# Designing a minibinder for a probable glycine cleavage system H protein

The target is the probable glycine cleavage system H protein from unclassified Theionarchaea.

Target sequence: MKISDFEMPEGLYYSESYAWVKREGDLVRIGVIDFAVKLAGKIEYVDLPLYGEHFEKDEIFGTVESGKWVGEMIMPVSGEIADTNTPLLKNPSLVYDDPYGEGWLIVVNPDNMDDVSLLMSNPEEIKAWLKKEIKAAEKVKK

Starting binder sequence: SEEAEELAEIIEERIEKLEERVGIAYKRLIELWEKIEEEGISEEDRERYIELYELYLEVIDELAEKIEILNEILEELEQ

A model of the two together, with the target as the first chain:
Amino acid sequence: MKISDFEMPEGLYYSESYAWVKREGDLVRIGVIDFAVKLAGKIEYVDLPLYGEHFEKDEIFGTVESGKWVGEMIMPVSGEIADTNTPLLKNPSLVYDDPYGEGWLIVVNPDNMDDVSLLMSNPEEIKAWLKKEIKAAEKVKK
Amino acid sequence: SEEAEELAEIIEERIEKLEERVGIAYKRLIELWEKIEEEGISEEDRERYIELYELYLEVIDELAEKIEILNEILEELEQ
């Protein structure tokens, strides 16, 4: 779906910290939503965890940086890093150019897959939430 | 001049940002080396960590080159 020109693909889960989460069997793939990367601008650097590291929900697992912004990436569910998108270390612009595809950040083995169902997945809830975030971002620009 | 001073400040801020990125990458090198040397590590995991270690060395080299260029520009502005 699209909300004010920002893509929010269906079939994903979303956190209030601007993460998208895609269930892939017993694992989840995680990246940054279109709205957040478009607000940040062209991405120049990423710092990602190593596979095997464990994070609790709401911990910072990495950073995404542009010329004008540093975003702390917040863990949407507790789990162990099963993979990281190491191509981003030399080509971080993929986060901006293809946030739901090649711009993914991490793959996680969740401590409890049921935690994923607590994230936003209802289209009407997602729509209302993103409209509020867009409105809030417009106020800060003033 | 005021224009040269403003540009120098922008360049100094960019150098600081790049130096922070080098520090982060270097911390990852140390973590990777510790994993490579862990007792009982599988050969598959060791190879994977070595490939990552080499990738971070390339990242650091690229960042260091950018810092060197910016320092050269800063030196010319401060003359």

All structures and binding effects described here are computed predictions, not experimental measurements.

## The target's strands and helix

Problem: Is I24T, in the binder's first helix, a gain or a loss for binding?

Solution: A predicted gain, and the design becomes the parent sequence, the best so far and the basis for further substitutions. Threonine rests against target D47 just as isoleucine does. A smaller, more polar side chain plausibly makes a better neighbor for this aspartate.

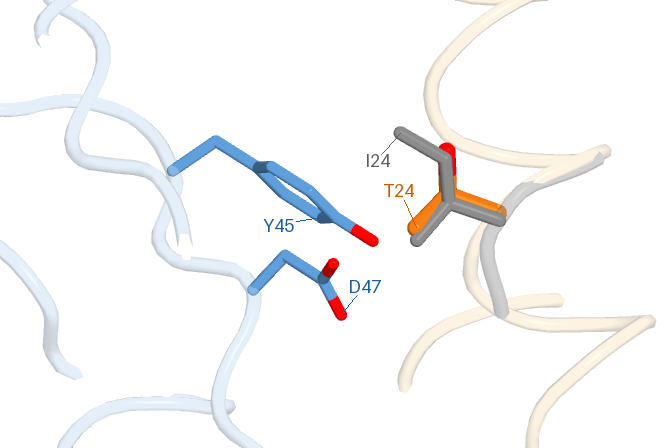
I24T beside target Y45 and D47, with the old side chain gray, the new one orange and target residues blue. In every panel, a dashed line is a polar contact in that particular model; only those that persist from model to model count as bonds in the text.

Problem: After L55F, in the second helix, how well does this binder bind?

Solution: Far less well, by prediction, so leucine stays. Both side chains lie against target T86, L89 and K90, so the contacts alone do not explain the loss. The rigid ring may be too bulky for this helical patch.

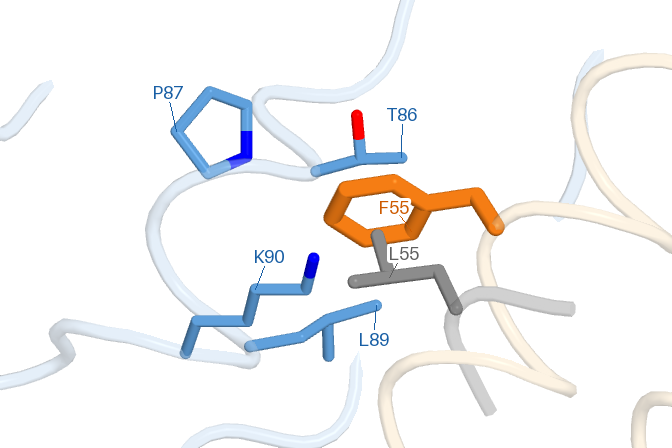
L55F beside target T86, P87, L89 and K90.

Problem: How does R21W, in helix 1, stack up against the parent sequence?

Solution: Ahead in predicted binding, and it is carried forward. Arginine forms salt bridges with target E44 and E65. Tryptophan instead lies across them, hydrogen-bonds to E65, and keeps the packing and backbone hydrogen bond with target Y45. Binder K17 also trades its bond to the target G67 backbone for a salt bridge with E65. Broad aromatic coverage seems to suit this surface despite its acidity.

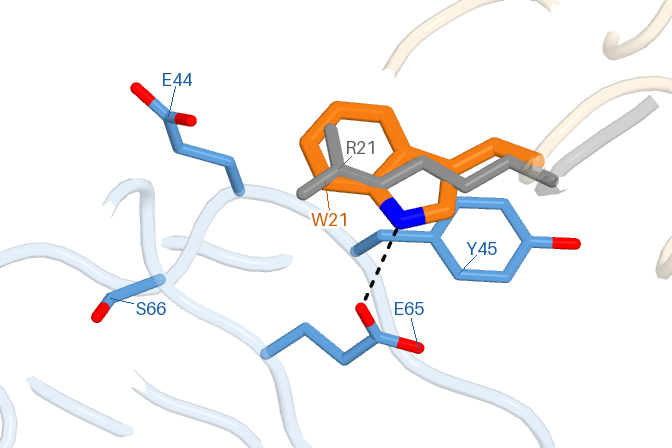
R21W beside target E44, Y45, E65 and S66.

Problem: Would you call I30G, in helix 1, a gain or a loss?

Solution: Neither; the prediction is a wash, and isoleucine stays. Position 30 makes no lasting contact with the target in either form. Binder K35 slips off target L50, apparently at little cost.

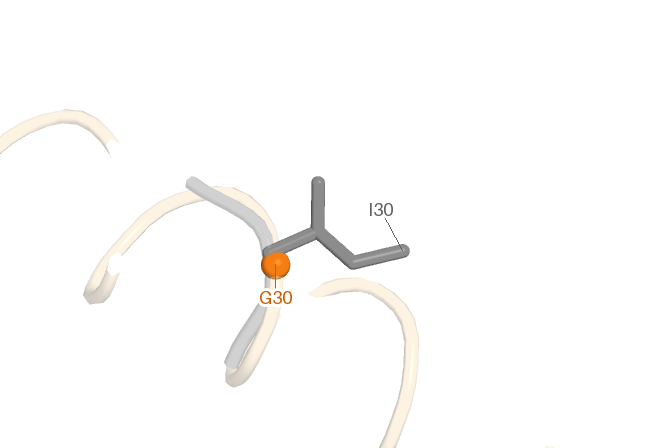
I30G, with no target residue near enough to draw.

## The charged and polar contacts

Problem: After E31R+E58A+E62A, spanning both helices, how well does the binder bind?

Solution: Predicted binding is far worse, and the design is dropped. In the parent sequence, E31 sits near the like-charged target E53, while E58 and E62 pair with target K90. The altered binder cannot be placed reliably, so its contacts are unknown. Losing the acids around K90 is a plausible cause, but no substitution is isolated.

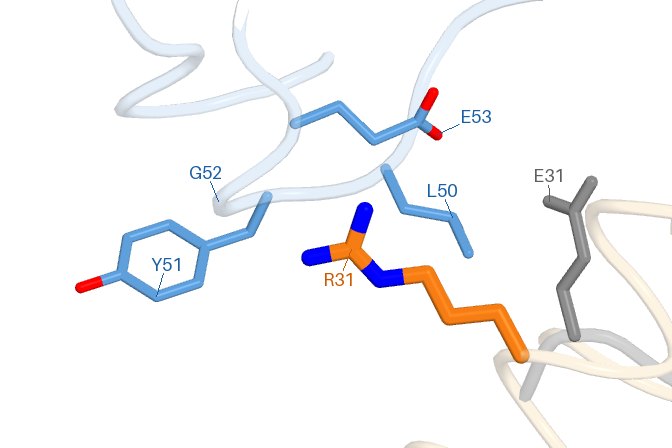
E31R beside target L50, Y51, G52 and E53.

Problem: How does A25M+K35V+R48L compare with the parent sequence?

Solution: Far behind in modelled binding, so none is kept. In helix 1, alanine 25 only grazes target Y45 while methionine reaches target D47, and valine 35 loses lysine's contact with target L50. In helix 2, leucine 48 gives up arginine's packing against target Y51 and its salt bridge to target D83. Binder D45 also loses its bond to Y51. Together, these losses probably outweigh the new packing.

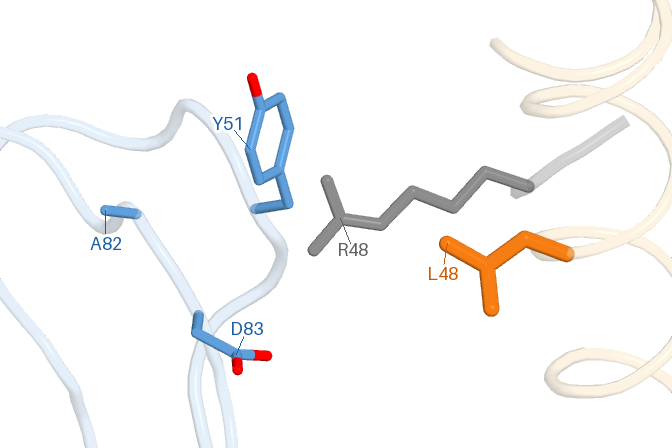
R48L beside target Y51, A82 and D83.

Problem: Is E39P, in the binder's connecting loop, a gain or a loss?

Solution: Neither, as predicted, and glutamate stays. Both residues lack any steady contact with the target, and loops often accommodate proline more readily than helices do.

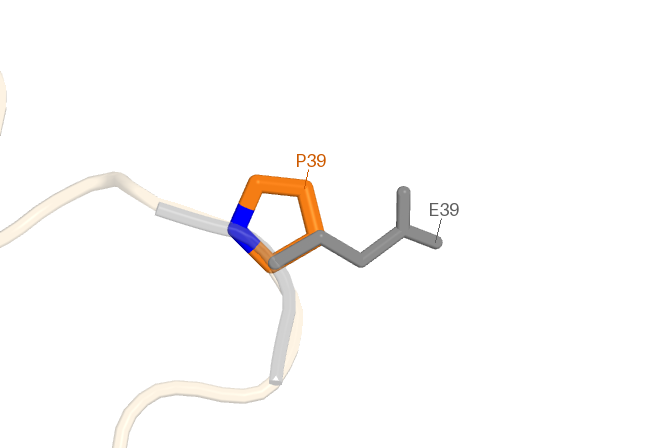
E39P, with no target residue near enough to draw.

Problem: With R28S in helix 1, how well does the binder bind?

Solution: It is expected to bind less well, so arginine stays. Arginine forms salt bridges with target D47 and E53 and hydrogen-bonds to the backbone of target L48. Serine merely brushes D47 and seems too short to replace it. Binder R48 also loses its salt bridge with target D83.

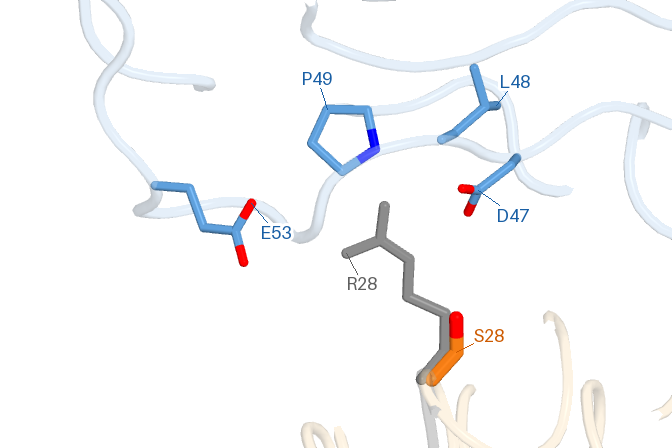
R28S beside target D47, L48, P49 and E53.

Problem: Where does K35V+D45Y+V59Q stand against the parent sequence?

Solution: Far behind in predicted binding, and it is discarded. Valine 35 again lets go of target L50. In helix 2, the new tyrosine loses aspartate's backbone hydrogen bond with target Y51 and finds no partner. Glutamine 59 replaces nonpolar packing against target L89 with a bond to its backbone, and binder L55 leaves target T86. Poorer fit at both patches may be responsible.

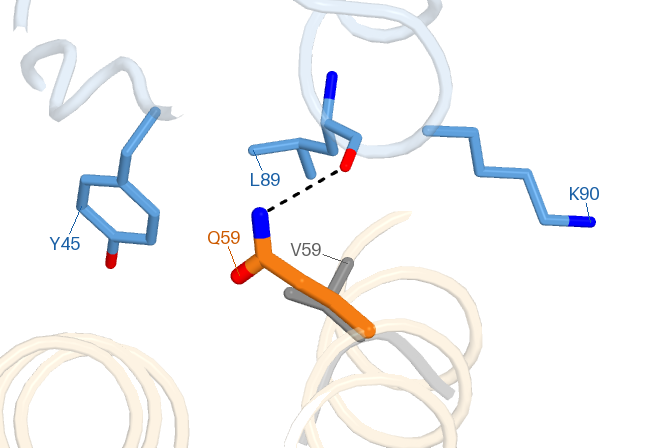
V59Q beside target Y45, L89 and K90.

## Around target L50, Y51 and E65

Problem: Does L32A+Y49F+L63T amount to a gain or a loss?

Solution: A predicted wash, so the parent sequence stands. In helix 1, alanine keeps little of leucine's contact with target L50. In helix 2, phenylalanine lacks tyrosine's bond to the target Y51 backbone but lies against L50 and Y51, and threonine loses a glancing contact with target Y45. Binder E31 and L52 settle onto L50, perhaps offsetting contacts lost by binder K35 and D45.

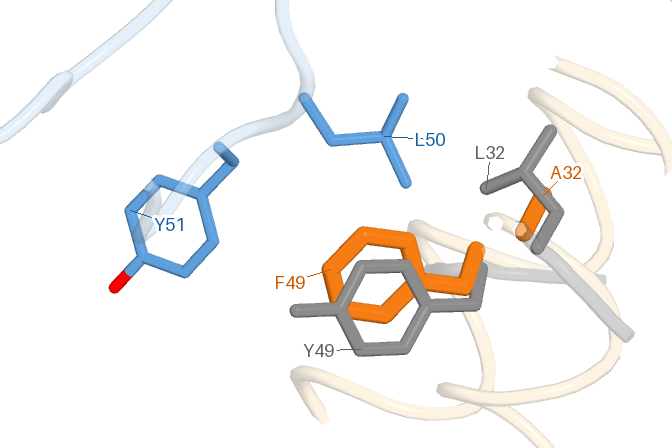
Y49F and L32A beside target L50 and Y51.

Problem: After A25R+E31D+D45N, how well does this binder bind?

Solution: Much less well in the prediction, and none is kept. Unlike alanine, arginine 25 reaches target D47 and the V46 backbone, and pairs with target E65. Aspartate 31 remains an acid near target E53, and asparagine 45 loses the hydrogen bond with target Y51. Binder K17 and W21 lose their polar bonds to E65, so the new arginine may be competing with them, though its effect is not isolated.

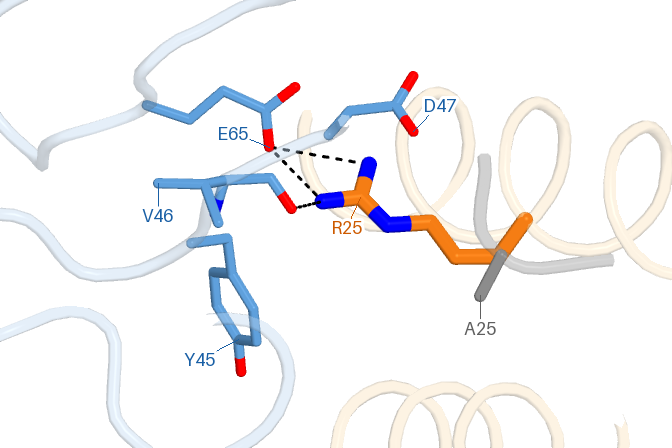
A25R beside target Y45, V46, D47 and E65.

Problem: How does E31Q, in helix 1, measure up to the parent sequence?

Solution: Roughly level in computed binding, so glutamate stays. Glutamine replaces the like-charge pairing with a hydrogen bond to target E53 and touches target L50, while binder K35 leaves L50. The repulsion may cost little, or the changes may cancel.

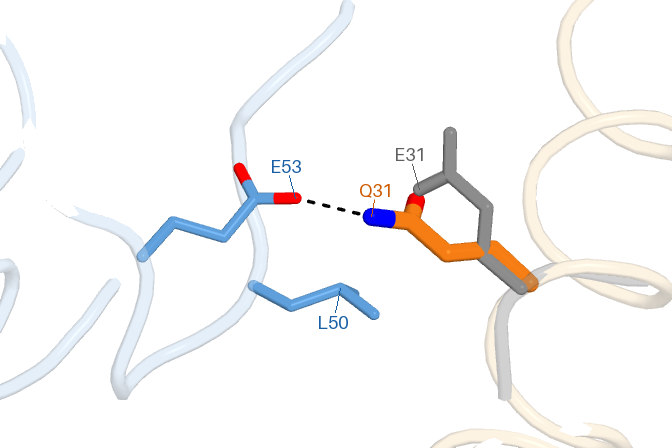
E31Q beside target L50 and E53.

Problem: Is E6R+K17R+L32A, all in helix 1, a gain or a loss?

Solution: A predicted gain, and all three join the parent sequence. Position 6 stays clear of the target. Arginine 17 keeps lysine's salt bridge with target E65, and its branched tip adds hydrogen bonds to the backbone of target S66 and G67. Alanine 32 largely releases target L50, as does binder K35, while binder Y49 meets L50 and binder L52 meets target Y51. Binder R28 parts from target E53. The new bonds or the repacking could help, but no single substitution can be credited.

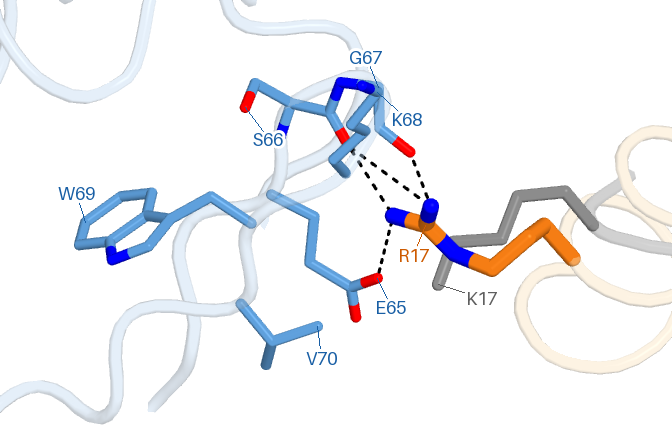
K17R beside target E65, S66, G67 and their neighbors.

Problem: After R14M+Y49F+N71Q, how well does the binder bind?

Solution: About as well as before, by prediction, so the parent sequence is unchanged. Positions 14 and 71 have no lasting target contact before or after. Phenylalanine 49 still covers target L50 and Y51 without bonding to the Y51 backbone, again suggesting that tyrosine's hydroxyl is dispensable.

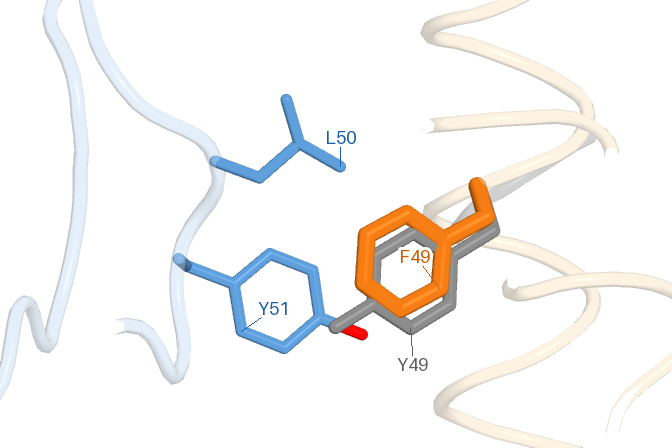
Y49F beside target L50 and Y51.

## Along the binder's contact face

Problem: How does R28K stack up against the parent sequence?

Solution: Behind it in predicted binding, so arginine stays. Lysine keeps the salt bridge with target D47 and leans on target P49 and L50, but misses the hydrogen bond to the target L48 backbone. As with serine, binder R48 separates from target D83. Positive charge alone appears insufficient here.

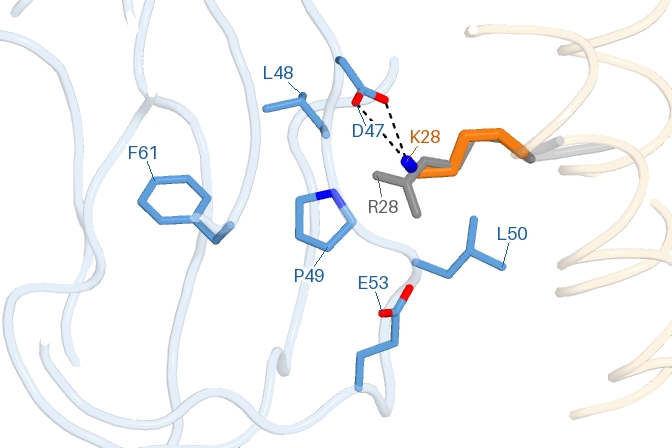
R28K beside target D47, L48, P49 and L50.

Problem: Would Y49L+Y56L+E62W, all in helix 2, be a gain or a loss?

Solution: A large predicted loss, and it is set aside. Leucine 49 still touches target Y51 but loses the backbone bond and the contact with target L50. Leucine 56 meets target L89 as tyrosine does, while tryptophan 62 forfeits the salt bridge with target K90 and gains nothing. The missing tyrosine rings, the missing acid or both could be responsible.

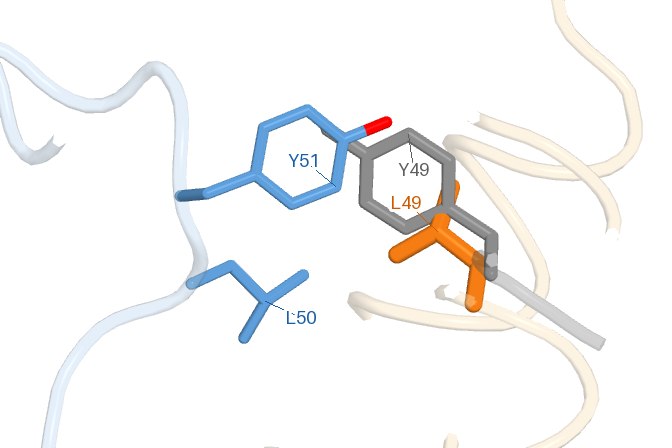
Y49L beside target L50 and Y51.

Problem: With L18A in helix 1, how well does the binder bind?

Solution: Modelled binding is about the same, and leucine stays. Leucine has no steady target contact, and alanine only skims target Y45. Binder W21 shifts from target E44 toward V46 and D47 and loses its backbone bond with Y45, seemingly an even trade.

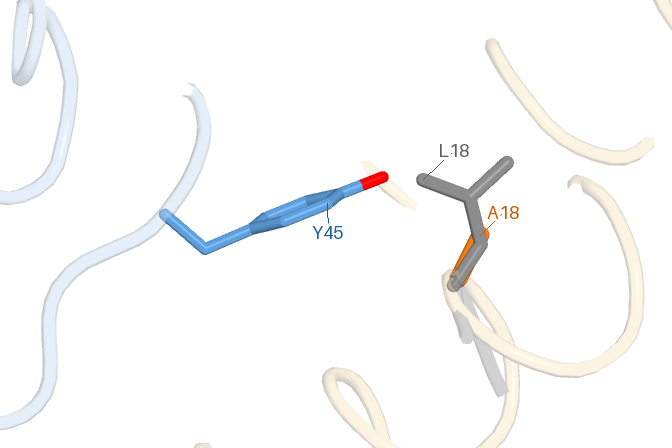
L18A beside target Y45.

Problem: How does E31K compare with the parent sequence?

Solution: Behind it in predicted binding, so glutamate stays. Lysine removes the like charge near target E53 but rests on target L50 without pairing with that acid, while binder R28 regains its salt bridge to E53. These contacts do not explain the loss.

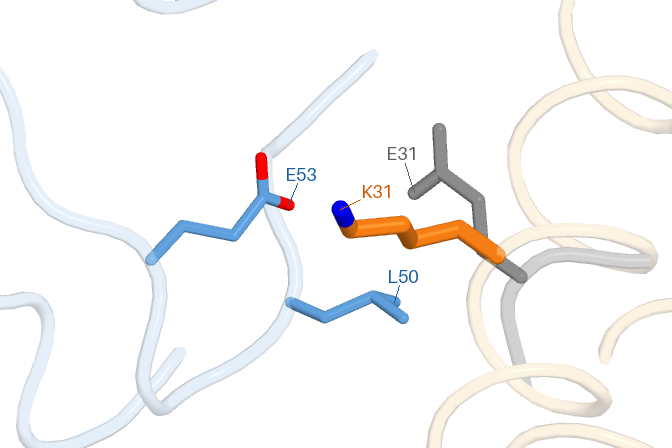
E31K beside target L50 and E53.

Problem: Is R17A, in helix 1, a gain or a loss for binding?

Solution: Neither, according to the prediction, and arginine stays. Alanine gives up the salt bridge with target E65 and the bonds to the target S66 and G67 backbone, scarcely reaching G67. Those bonds may contribute little, which cautions against crediting K17R for the earlier combined gain.

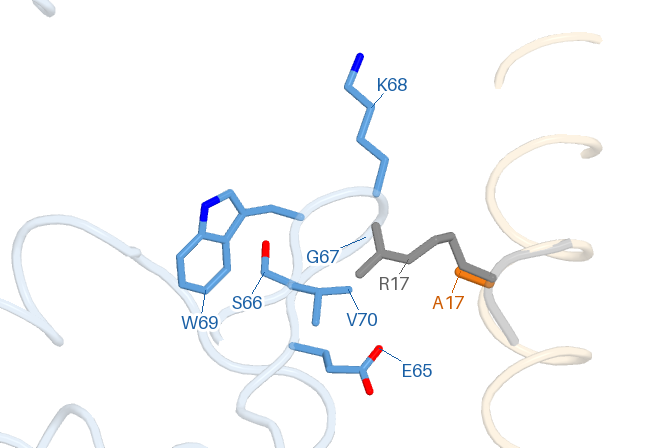
R17A beside target E65, S66, G67 and their neighbors.

## The whole interface

The best design carries E6R+K17R+R21W+I24T+L32A. It is predicted to bind far better than the starting binder, and its interface is modelled with confidence.

Final binder sequence: SEEAERLAEIIEERIERLEEWVGTAYKRLIEAWEKIEEEGISEEDRERYIELYELYLEVIDELAEKIEILNEILEELEQ

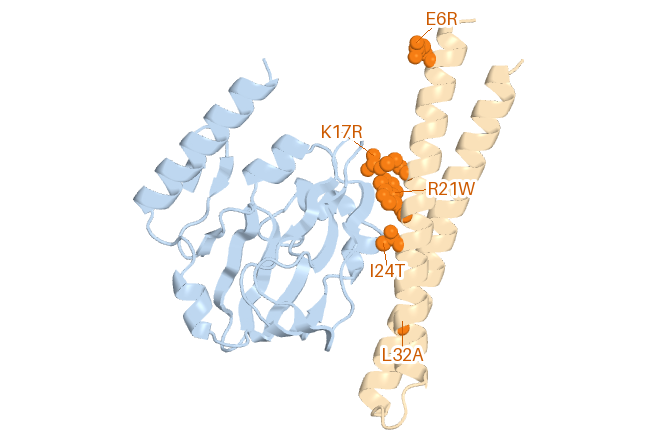
The final complex, with the target pale blue, the binder pale orange and side chains that differ from the start as orange spheres.

On binder helix 1, the predictions favor tryptophan at 21 to cover target E44, Y45 and E65, a small polar threonine at 24 beside target D47, and arginine at 28 to engage both D47 and the target L48 backbone. Single substitutions support each choice.

On helix 2, they favor leucine over phenylalanine at 55, against target T86, L89 and K90. Less direct evidence, from combined substitutions, supports keeping binder D45, R48 and an aromatic ring at 49 around target Y51, binder Y56 and V59 against target L89, and acids at 58 and 62 for target K90. Binder positions 17, 18, 30, 32 and 39 tolerate the changes tried.

The predictions discourage a positive charge at binder position 31, despite the acid opposite, and offer no support for long side chains at 25, which appear only in combinations that fare poorly. Overall, they favor side chains that fit the target's shape and hydrogen-bonding groups over ones that merely complement its charge.